Target, the bacterial sulfur reduction protein DsrE: MSTVLITLREGPYGSEMPFTALKLAGTILAEHPQTAVRLFLVSDAVHCAVDQQTPPEGWPNIGEMLRDVIARGAEVKLCVTCVKARGLTYIPLIPGAGIGSMSDFSDWTVTSDRVISL

Starting nanobody: EVQLVESGGGLVQAGGSLRLSCAASGRTDSIRYMGWFRQAPGKERTFVARITLSVSGTYYADSVKGRFTISRDNAKNTVYLQMNSLKPEDTAIYYCAALVYSKGRPPEMYWGQGTQVTVSS

Here is the predicted structure of the unmutated complex.
């Protein structure tokens, strides 16, 4: 069994990277079911986990993609400092998304077999 | 550590149903998800279904969608696999699996001893 950490730095709808990261996570979960998938969201990427996202019709819904990978077994944490800096401390997050410290990020980085930054 | 005990396997005719159970004990508060894999004779162990305990999210292999349902009890220490419309192709040893989070170490997959399911024509 292997563990993949995907770190995501860019916010939804201003970059393709959140879509790519979530597509990768979902594809790993589907095609490599014994692989553990971790997502650590930093900087503007913490916005990907805000609940109730309603992008324009025809756009991929990044919030729903995140909800889906969590339901399929991905573990998701948001940088606590990044959340606080953006005023998101009390904003509802997608169920299953958690808050992580730099200690959590460090732990995940050194205990994952592969680290991918997007 | 985590121990997993499967039960409910057996012989059933094609078209029939079986319900498998998996009871978890030990460090159950560290379990991220529980699920089922199966291994037919001479083949690799393949994914069947899993349930992510924090959100009760389910995910199924394409070959069992619509026929199998994974669920859990209120205590979150036992998961079930309801297998309906069974086919001879479903014949395999079914293994319960649990993904366990350990701080400071990689996640670990724990396995049960397996329970035989045999589907006769």
């Amino acid at each position: 069994m292997s563990t993949v950490l995907i770190t995501l730095r860019e916010g939804p709808y201003g970059s393709e990277m959140p879509f790519t990261a979530l597509k990768l996570a979902g594809t790993i979960l589907a095609e490599h079911p014994q692989t553990a998938v971790r997502l650590f969201l930093v900087s503007d990427a913490v916005h990907c986990a805000v609940d109730q996202q309603t992008p324009p019709e025809g756009w991929p819904n990044i919030g729903e993609m995140l909800r889906d990978v969590i339901a399929r077994g991905a573990e998701v944490k948001l940088c606590v400092t990044c959340v606080k800096a953006r005023g998101l401390t009390y904003i509802p997050l997608i169920p299953g998304a958690g808050i992580g410290s730099m200690s959590d990020f460090s732990d995940w980085t050194v205990t994952s077999d592969r680290v991918i930054s997007l | 550590e985590v121990q997993l005990v499967e039960s409910g396997g057996g012989l059933v005719q094609a078209g029939g149903s079986l319900r498998l159970s998996c009871a978890a004990s030990g460090r159950t508060d560290s379990i991220r998800y529980m699920g089922w894999f199966r291994q037919a004779p001479g083949k690799e162990r393949t994914f069947v279904a899993r349930i992510t305990l924090s959100v009760s999210g389910t995910y199924y292999a394409d070959s069992v969608k619509g026929r199998f349902t994974i669920s859990r009890d209120n205590a979150k220490n036992t998961v079930y696999l309801q297998m309906n419309s069974l086919k001879p192709e479903d014949t395999a040893i079914y293994y319960c699996a649990a993904l366990v989070y350990s701080k400071g170490r990689p996640p670990e997959m724990y396995w049960g001893q397996g329970t035989q399911v045999t589907v006769s024509s």

The site combines exposed backbone around target Ala71 to Gly73, nonpolar surfaces at target Met1, Pro33 and Ile70, and acidic side chains such as target Glu75 and Asp107. All structures and binding effects here, however plausible, are computed rather than measured.

Residues belong to the binder unless marked as the target's, and numbering is sequential along each chain, not an antibody scheme. Each mutant is made from and compared with the template, the best design so far.

## Positions 55 and 59

In CDR2, Val55 rests against target Ile70 and Pro95, and Tyr59 against target Ala30 and Arg72. Does p.Val55Ile with p.Tyr59Glu enhance binding?

No, predicted binding falls sharply, and no reliable pose emerges. Trading a ring for a charge may spoil the packing, but either swap could be responsible.

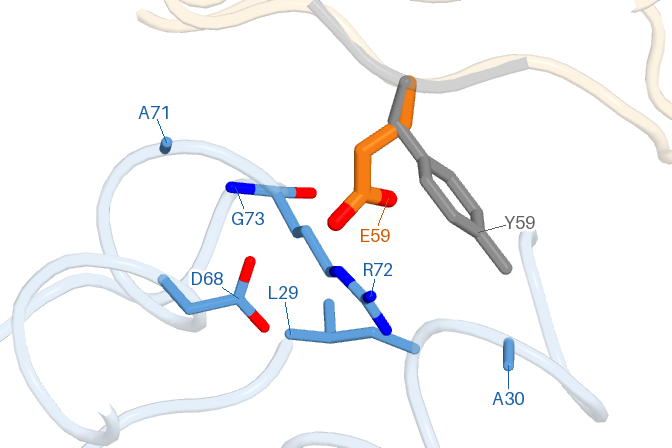
p.Tyr59Glu on the template's pose near target Ala30 and Arg72, with the old side chain gray, the new orange and target residues blue. Here and below, any dashes link polar atoms that lie close in one sampled model; the text goes by what most predictions agree on, which may be fewer bonds.

## Positions 32 and 107

Arg32 in CDR1 touches target Glu75, while Pro107 in CDR3 nestles against target Thr3, Ala36 and Arg38. Can p.Arg32Gly with p.Pro107Asn out-bind the template?

No, it is predicted to fall far short. Its placement is uncertain, perhaps because both swaps loosen their loops.

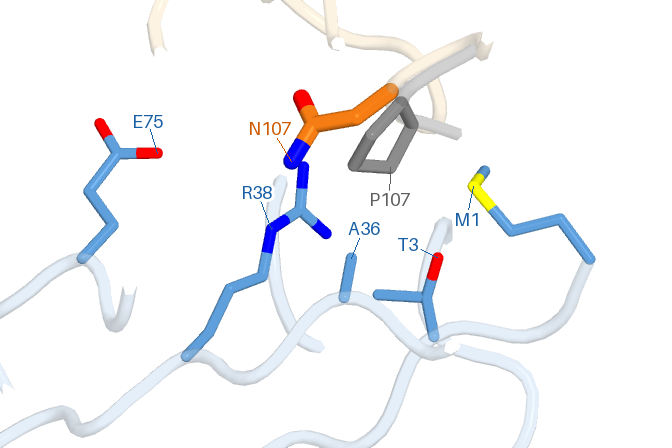
p.Pro107Asn on the template's pose, near target Thr3, Ala36 and Arg38.

## Positions 33 and 55

Tyr33 in CDR1 grazes target Pro33 and Gly73, and Val55 meets target Ile70 and Pro95. What happens with p.Tyr33Asp and p.Val55Ser?

Computed binding decreases greatly, leaving no dependable pose. Aspartate may repel backbone oxygens, and serine may cover the nonpolar patch poorly.

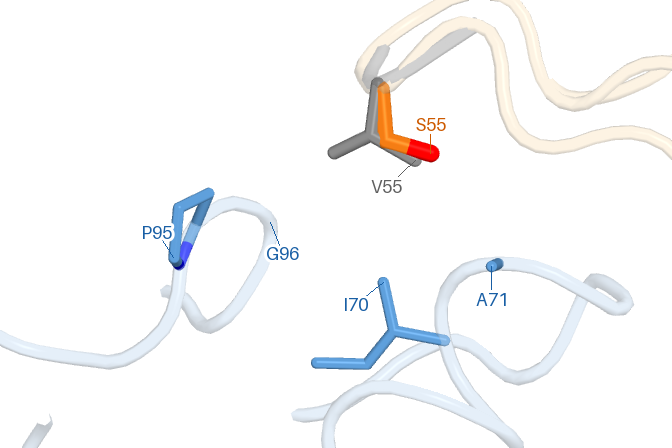
p.Val55Ser on the template's pose, near target Ile70 and Pro95.

## Positions 52 and 102

Thr52 in CDR2 hydrogen-bonds to the backbone of target Ala71 and Gly73; Ser102 in CDR3 makes no lasting contact. Would binding suffer with p.Thr52Val and p.Ser102Val?

No, predicted binding improves, and this mutant becomes the template. Val52 lies against target Ala71 and Arg72, Val102 has no steady partner, and Lys103 gains a salt bridge to target Asp104. These gains may outweigh the lost hydrogen bonds, though neither swap can be credited alone.

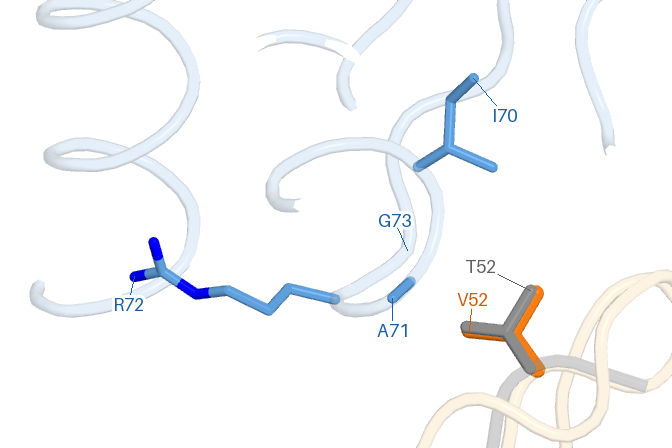
p.Thr52Val beside target Ala71, Arg72 and Gly73.

## Position 108

Glu108 in CDR3 only brushes target Met1. What is the expected affinity change for p.Glu108Leu?

A large decrease. Leucine brushes the same residue, so the contacts do not explain the loss.

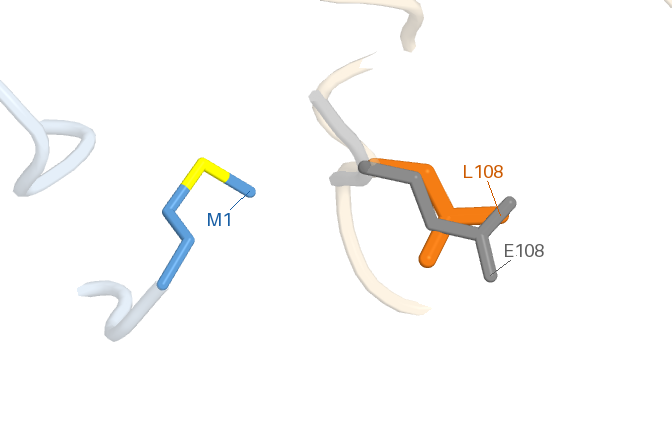
p.Glu108Leu beside target Met1.

## Position 52

Val52 sits against target Ala71 and Arg72. Would p.Val52Pro be a step backward?

Yes, modelled binding worsens greatly, with no convincing pose. Unlike threonine and valine, proline lacks a backbone NH and may distort CDR2.

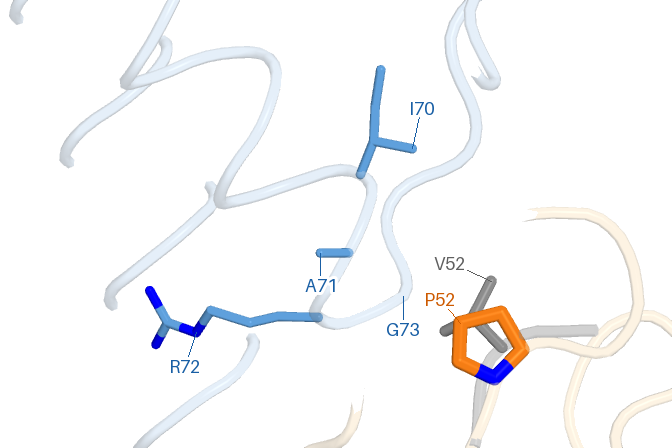
p.Val52Pro on the template's pose, near target Ala71 and Arg72.

## Positions 59 and 106

Tyr59 covers target Ala30 and Arg72, while Pro106 in CDR3 skims target Thr111. Does p.Tyr59Trp with p.Pro106Val enhance binding?

No, predicted binding is much weaker and the pose is doubtful. The larger ring may not fit, or CDR3 may miss proline's stiffness.

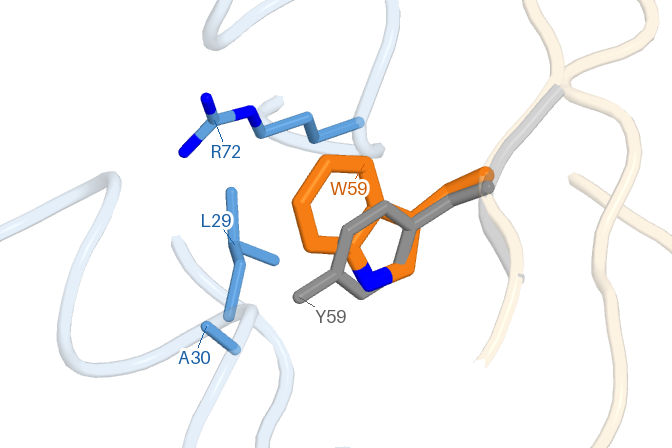
p.Tyr59Trp beside target Leu29, Ala30 and Arg72.

## Position 55

Val55 contacts target Ile70 and Pro95. Can p.Val55Lys out-bind the template?

No, it falls far short in the prediction and cannot be placed reliably. A long, charged side chain probably suits this small nonpolar patch badly.

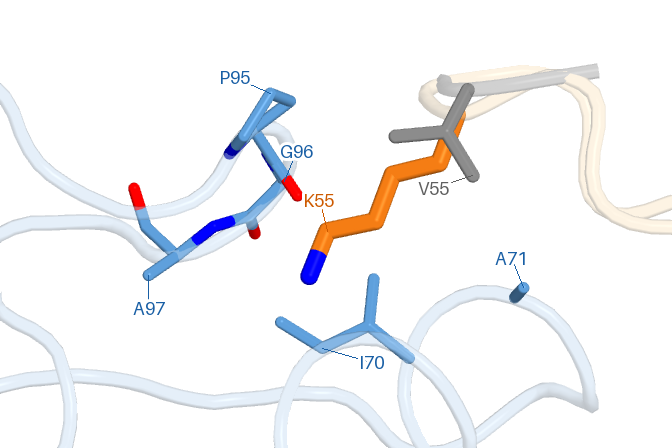
p.Val55Lys on the template's pose, near target Ile70 and Pro95.

## Positions 101 and 108

Tyr101 in CDR3 hydrogen-bonds to target Asp107 and Trp108, and Glu108 grazes target Met1. What happens with p.Tyr101Leu and p.Glu108His?

Predicted binding decreases. Leu101 touches target Glu75, His108 still grazes target Met1, and Arg32 trades its salt bridge with target Glu75 for a hydrogen bond to the backbone of target Ala74. Lost polar contacts may matter, but so may losing Glu108, as its earlier swap suggests.

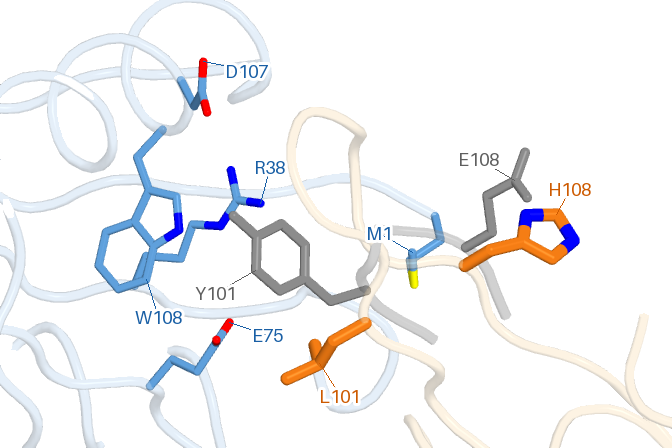
p.Tyr101Leu and p.Glu108His with target Met1, Glu75, Asp107 and Trp108.

## Position 59

Tyr59 leans on target Ala30 and Arg72. Would binding suffer with p.Tyr59Ile?

Yes, it is predicted to suffer badly, and no trustworthy pose remains. Nonpolar character alone seems insufficient here.

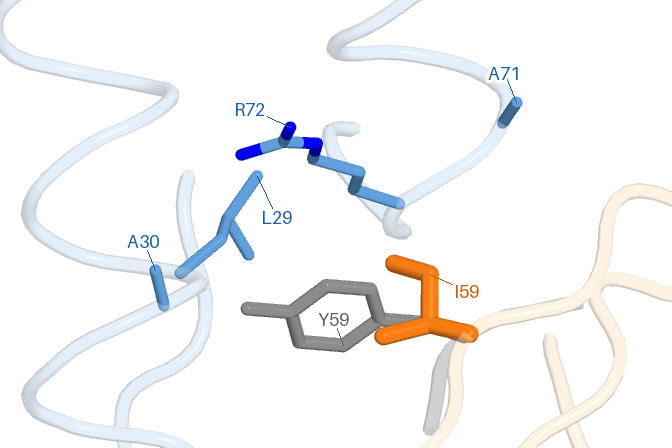
p.Tyr59Ile beside target Ala30 and Arg72.

## Positions 59 and 104

Tyr59 spans target Ala30 and Arg72, and the backbone of Gly104 in CDR3 hydrogen-bonds to target Asp107. What affinity change is expected from p.Tyr59Asn with p.Gly104Trp?

A decrease. Asn59 reaches only target Arg72, while Trp104 keeps the backbone bond and presses against target Ser106, Asp107 and Val110. The added packing apparently fails to offset the loss of tyrosine, glycine or both.

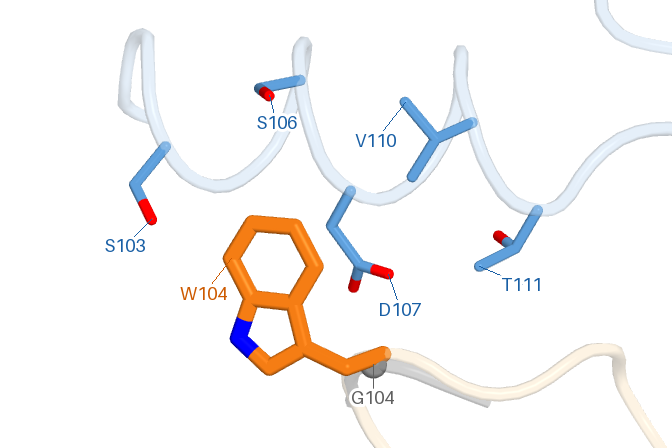
p.Gly104Trp beside target Ser106, Asp107 and Val110.

## Position 50

Arg50 in CDR2 hydrogen-bonds to the backbone of target Pro33 and Arg72. Would p.Arg50Tyr be a step backward?

Yes, a large one in computed binding, with no settled pose. Tyrosine probably cannot bridge separate backbone oxygens as arginine's several donors can.

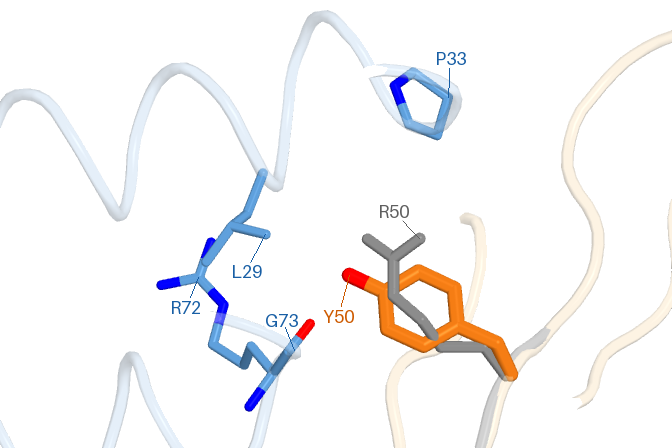
p.Arg50Tyr on the template's pose, near target Pro33 and Arg72.

## Positions 32 and 106

Arg32 forms a salt bridge with target Glu75, and Pro106 skims target Thr111. Does p.Arg32Asn with p.Pro106Gln enhance binding?

No, predicted binding is about the same, so the template stays. Asn32 hydrogen-bonds to the backbone of target Gly73, Gln106 to target Asp113, and the Arg105 backbone to target Arg38. Tyr101 exchanges its hydrogen bonds for packing against target Glu75, and the salt bridges from positions 32 and 103 disappear. Gains and losses seem to cancel.

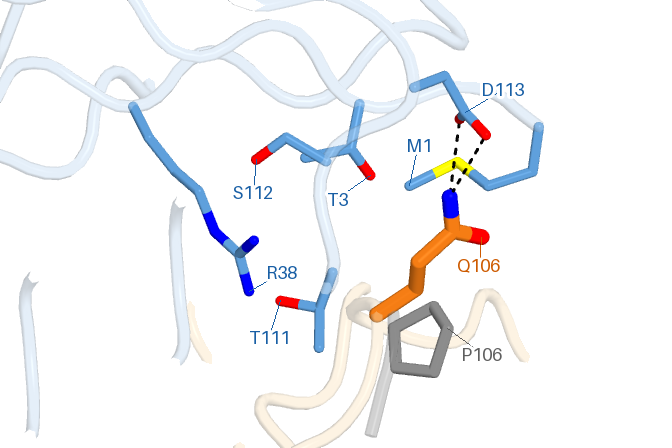
p.Pro106Gln beside target Thr111 and Asp113.

## Position 104

Gly104 bonds through its backbone to target Asp107. Can p.Gly104Ser out-bind the template?

No, it is predicted to fall short. Ser104 hydrogen-bonds to target Asp107 and Lys103 gains a salt bridge there, but Tyr101 loses its bonds to target Asp107 and Trp108, and Pro107 leaves target Ala36. A side chain here may shift the loop.

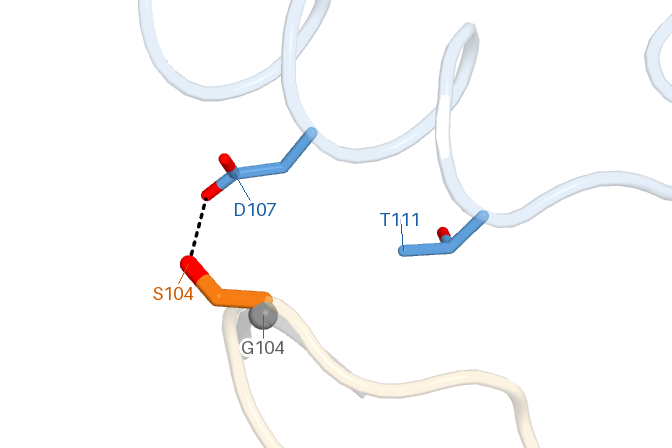
p.Gly104Ser beside target Asp107 and Thr111.

## Position 32

Arg32 lies against target Glu75 and pairs with its charge. What happens with p.Arg32His?

Predicted binding increases, and the swap joins the template. His32 gives up the salt bridge but keeps the packing and hydrogen-bonds to the backbone of target Gly73. Asparagine makes that bond too, so histidine's advantage may lie in combining it with packing.

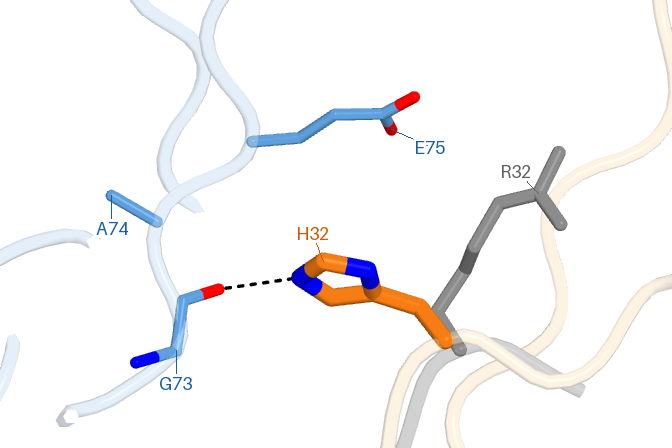
p.Arg32His beside target Gly73 and Glu75.

## Positions 57 and 107

Gly57 in CDR2 hardly reaches target Ala71, while Pro107 fits against target Thr3, Ala36 and Arg38. Would binding suffer with p.Gly57Ile and p.Pro107Leu?

Yes, modelled binding suffers heavily and the pose is unresolved. Either bulkier residue could crowd the interface or reshape its loop.

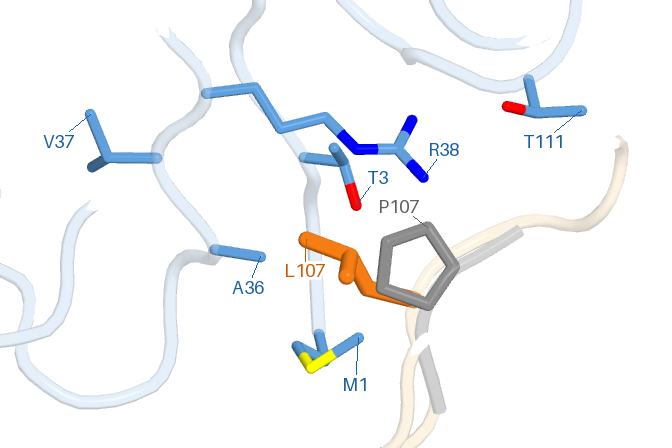
p.Pro107Leu on the template's pose, near target Thr3, Ala36 and Arg38.

## Positions 50 and 59

Arg50 bonds to the backbone of target Pro33 and Arg72, and Tyr59 touches target Ala30 and Arg72. What affinity change is expected from p.Arg50Gly with p.Tyr59Arg?

A large decrease, without a credible pose. Arginine at 59 apparently cannot stand in for Arg50, and may repel target Arg72.

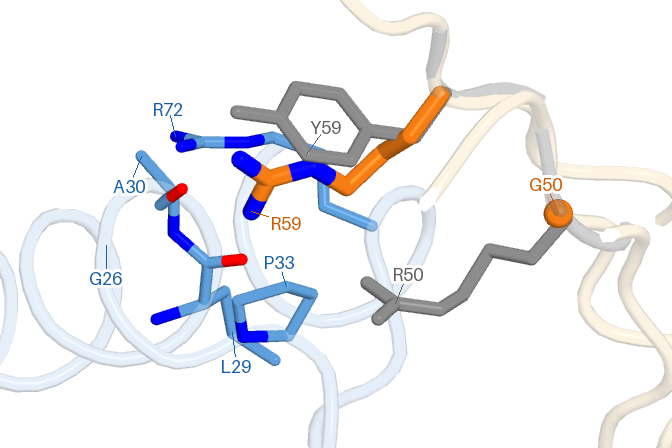
p.Arg50Gly and p.Tyr59Arg on the template's pose, near target Ala30, Pro33 and Arg72.

## Positions 33 and 56

Tyr33 now rests on target Gly73, and Ser56 in CDR2 has no steady contact. Would p.Tyr33Arg with p.Ser56Asp be a step backward?

No, it is a predicted step forward and becomes the template. Arg33 hydrogen-bonds to the backbone of target Pro33, Thr35 and Gly73, Met109 gains contact with target Gln34, and Asp56 finds no lasting partner. Arginine's bonds are a plausible cause, though neither swap is tested alone.

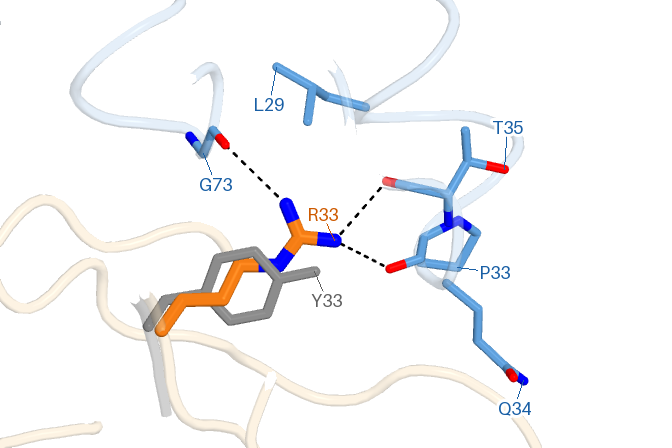
p.Tyr33Arg beside target Pro33, Thr35 and Gly73.

## Positions 50 and 101

Arg50 now bonds to the backbone of target Leu29 and Arg72, and Tyr101 lies against target Glu75. Does p.Arg50Lys with p.Tyr101Asn enhance binding?

No, it reduces predicted binding. Lys50 keeps only the bond to target Arg72, which it and Val52 also press against, while Asn101 hydrogen-bonds to target Glu75. Lysine's charge may not replace arginine's bridging, though losing the tyrosine ring could also matter.

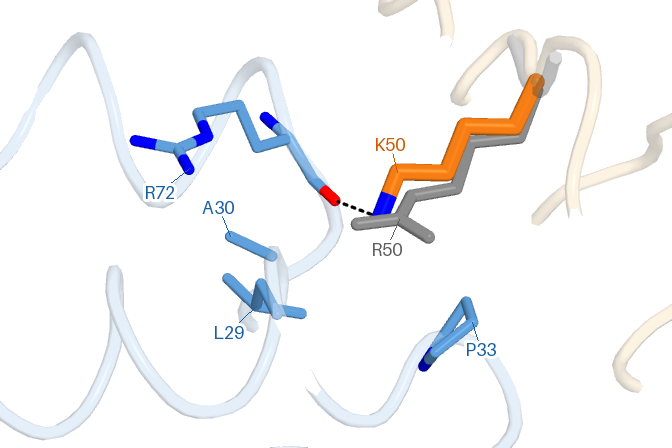
p.Arg50Lys beside target Leu29 and Arg72.

## The resulting design

The best design carries p.Arg32His, p.Tyr33Arg, p.Thr52Val, p.Ser56Asp and p.Ser102Val. Its interface is modelled with confidence, and it is predicted to bind far better than the starting nanobody.

Final sequence: EVQLVESGGGLVQAGGSLRLSCAASGRTDSIHRMGWFRQAPGKERTFVARIVLSVDGTYYADSVKGRFTISRDNAKNTVYLQMNSLKPEDTAIYYCAALVYVKGRPPEMYWGQGTQVTVSS

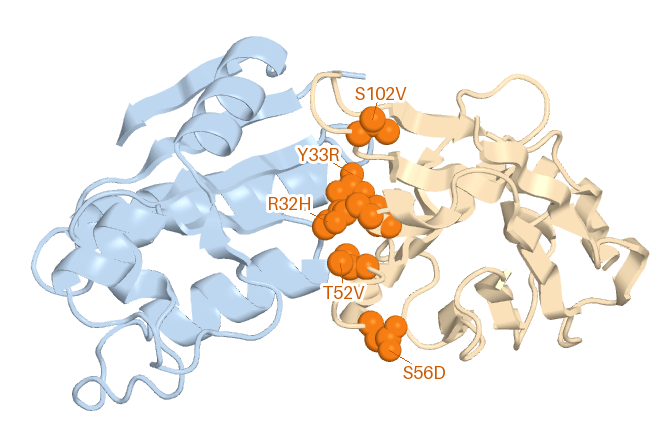
The final complex, with the target pale blue, the binder pale orange and changed side chains as orange spheres.

What does this target want from a binder? The predictions favor hydrogen-bond donors facing its exposed backbone: His32, Arg33 and Arg50. Around them, they favor fitted packing from Val55, the Tyr59 ring and Pro107, and they prefer the valine pair at 52 and 102 to the original residues. In CDR3, Tyr101, Lys103 and the Gly104 backbone meet the target's acidic residues. Phe37, Phe47, Leu99, Met109 and Trp111 cover target Met1, Pro33 and Gln34, although no swap tests them.

Single swaps argue against tyrosine at 50, proline at 52, lysine at 55, isoleucine at 59, serine at 104 and leucine at 108, and paired swaps suggest leaving Pro107 alone. Overall, the predictions favor adding bonds from CDR1 to the target's backbone while preserving the packing and loop shapes around them.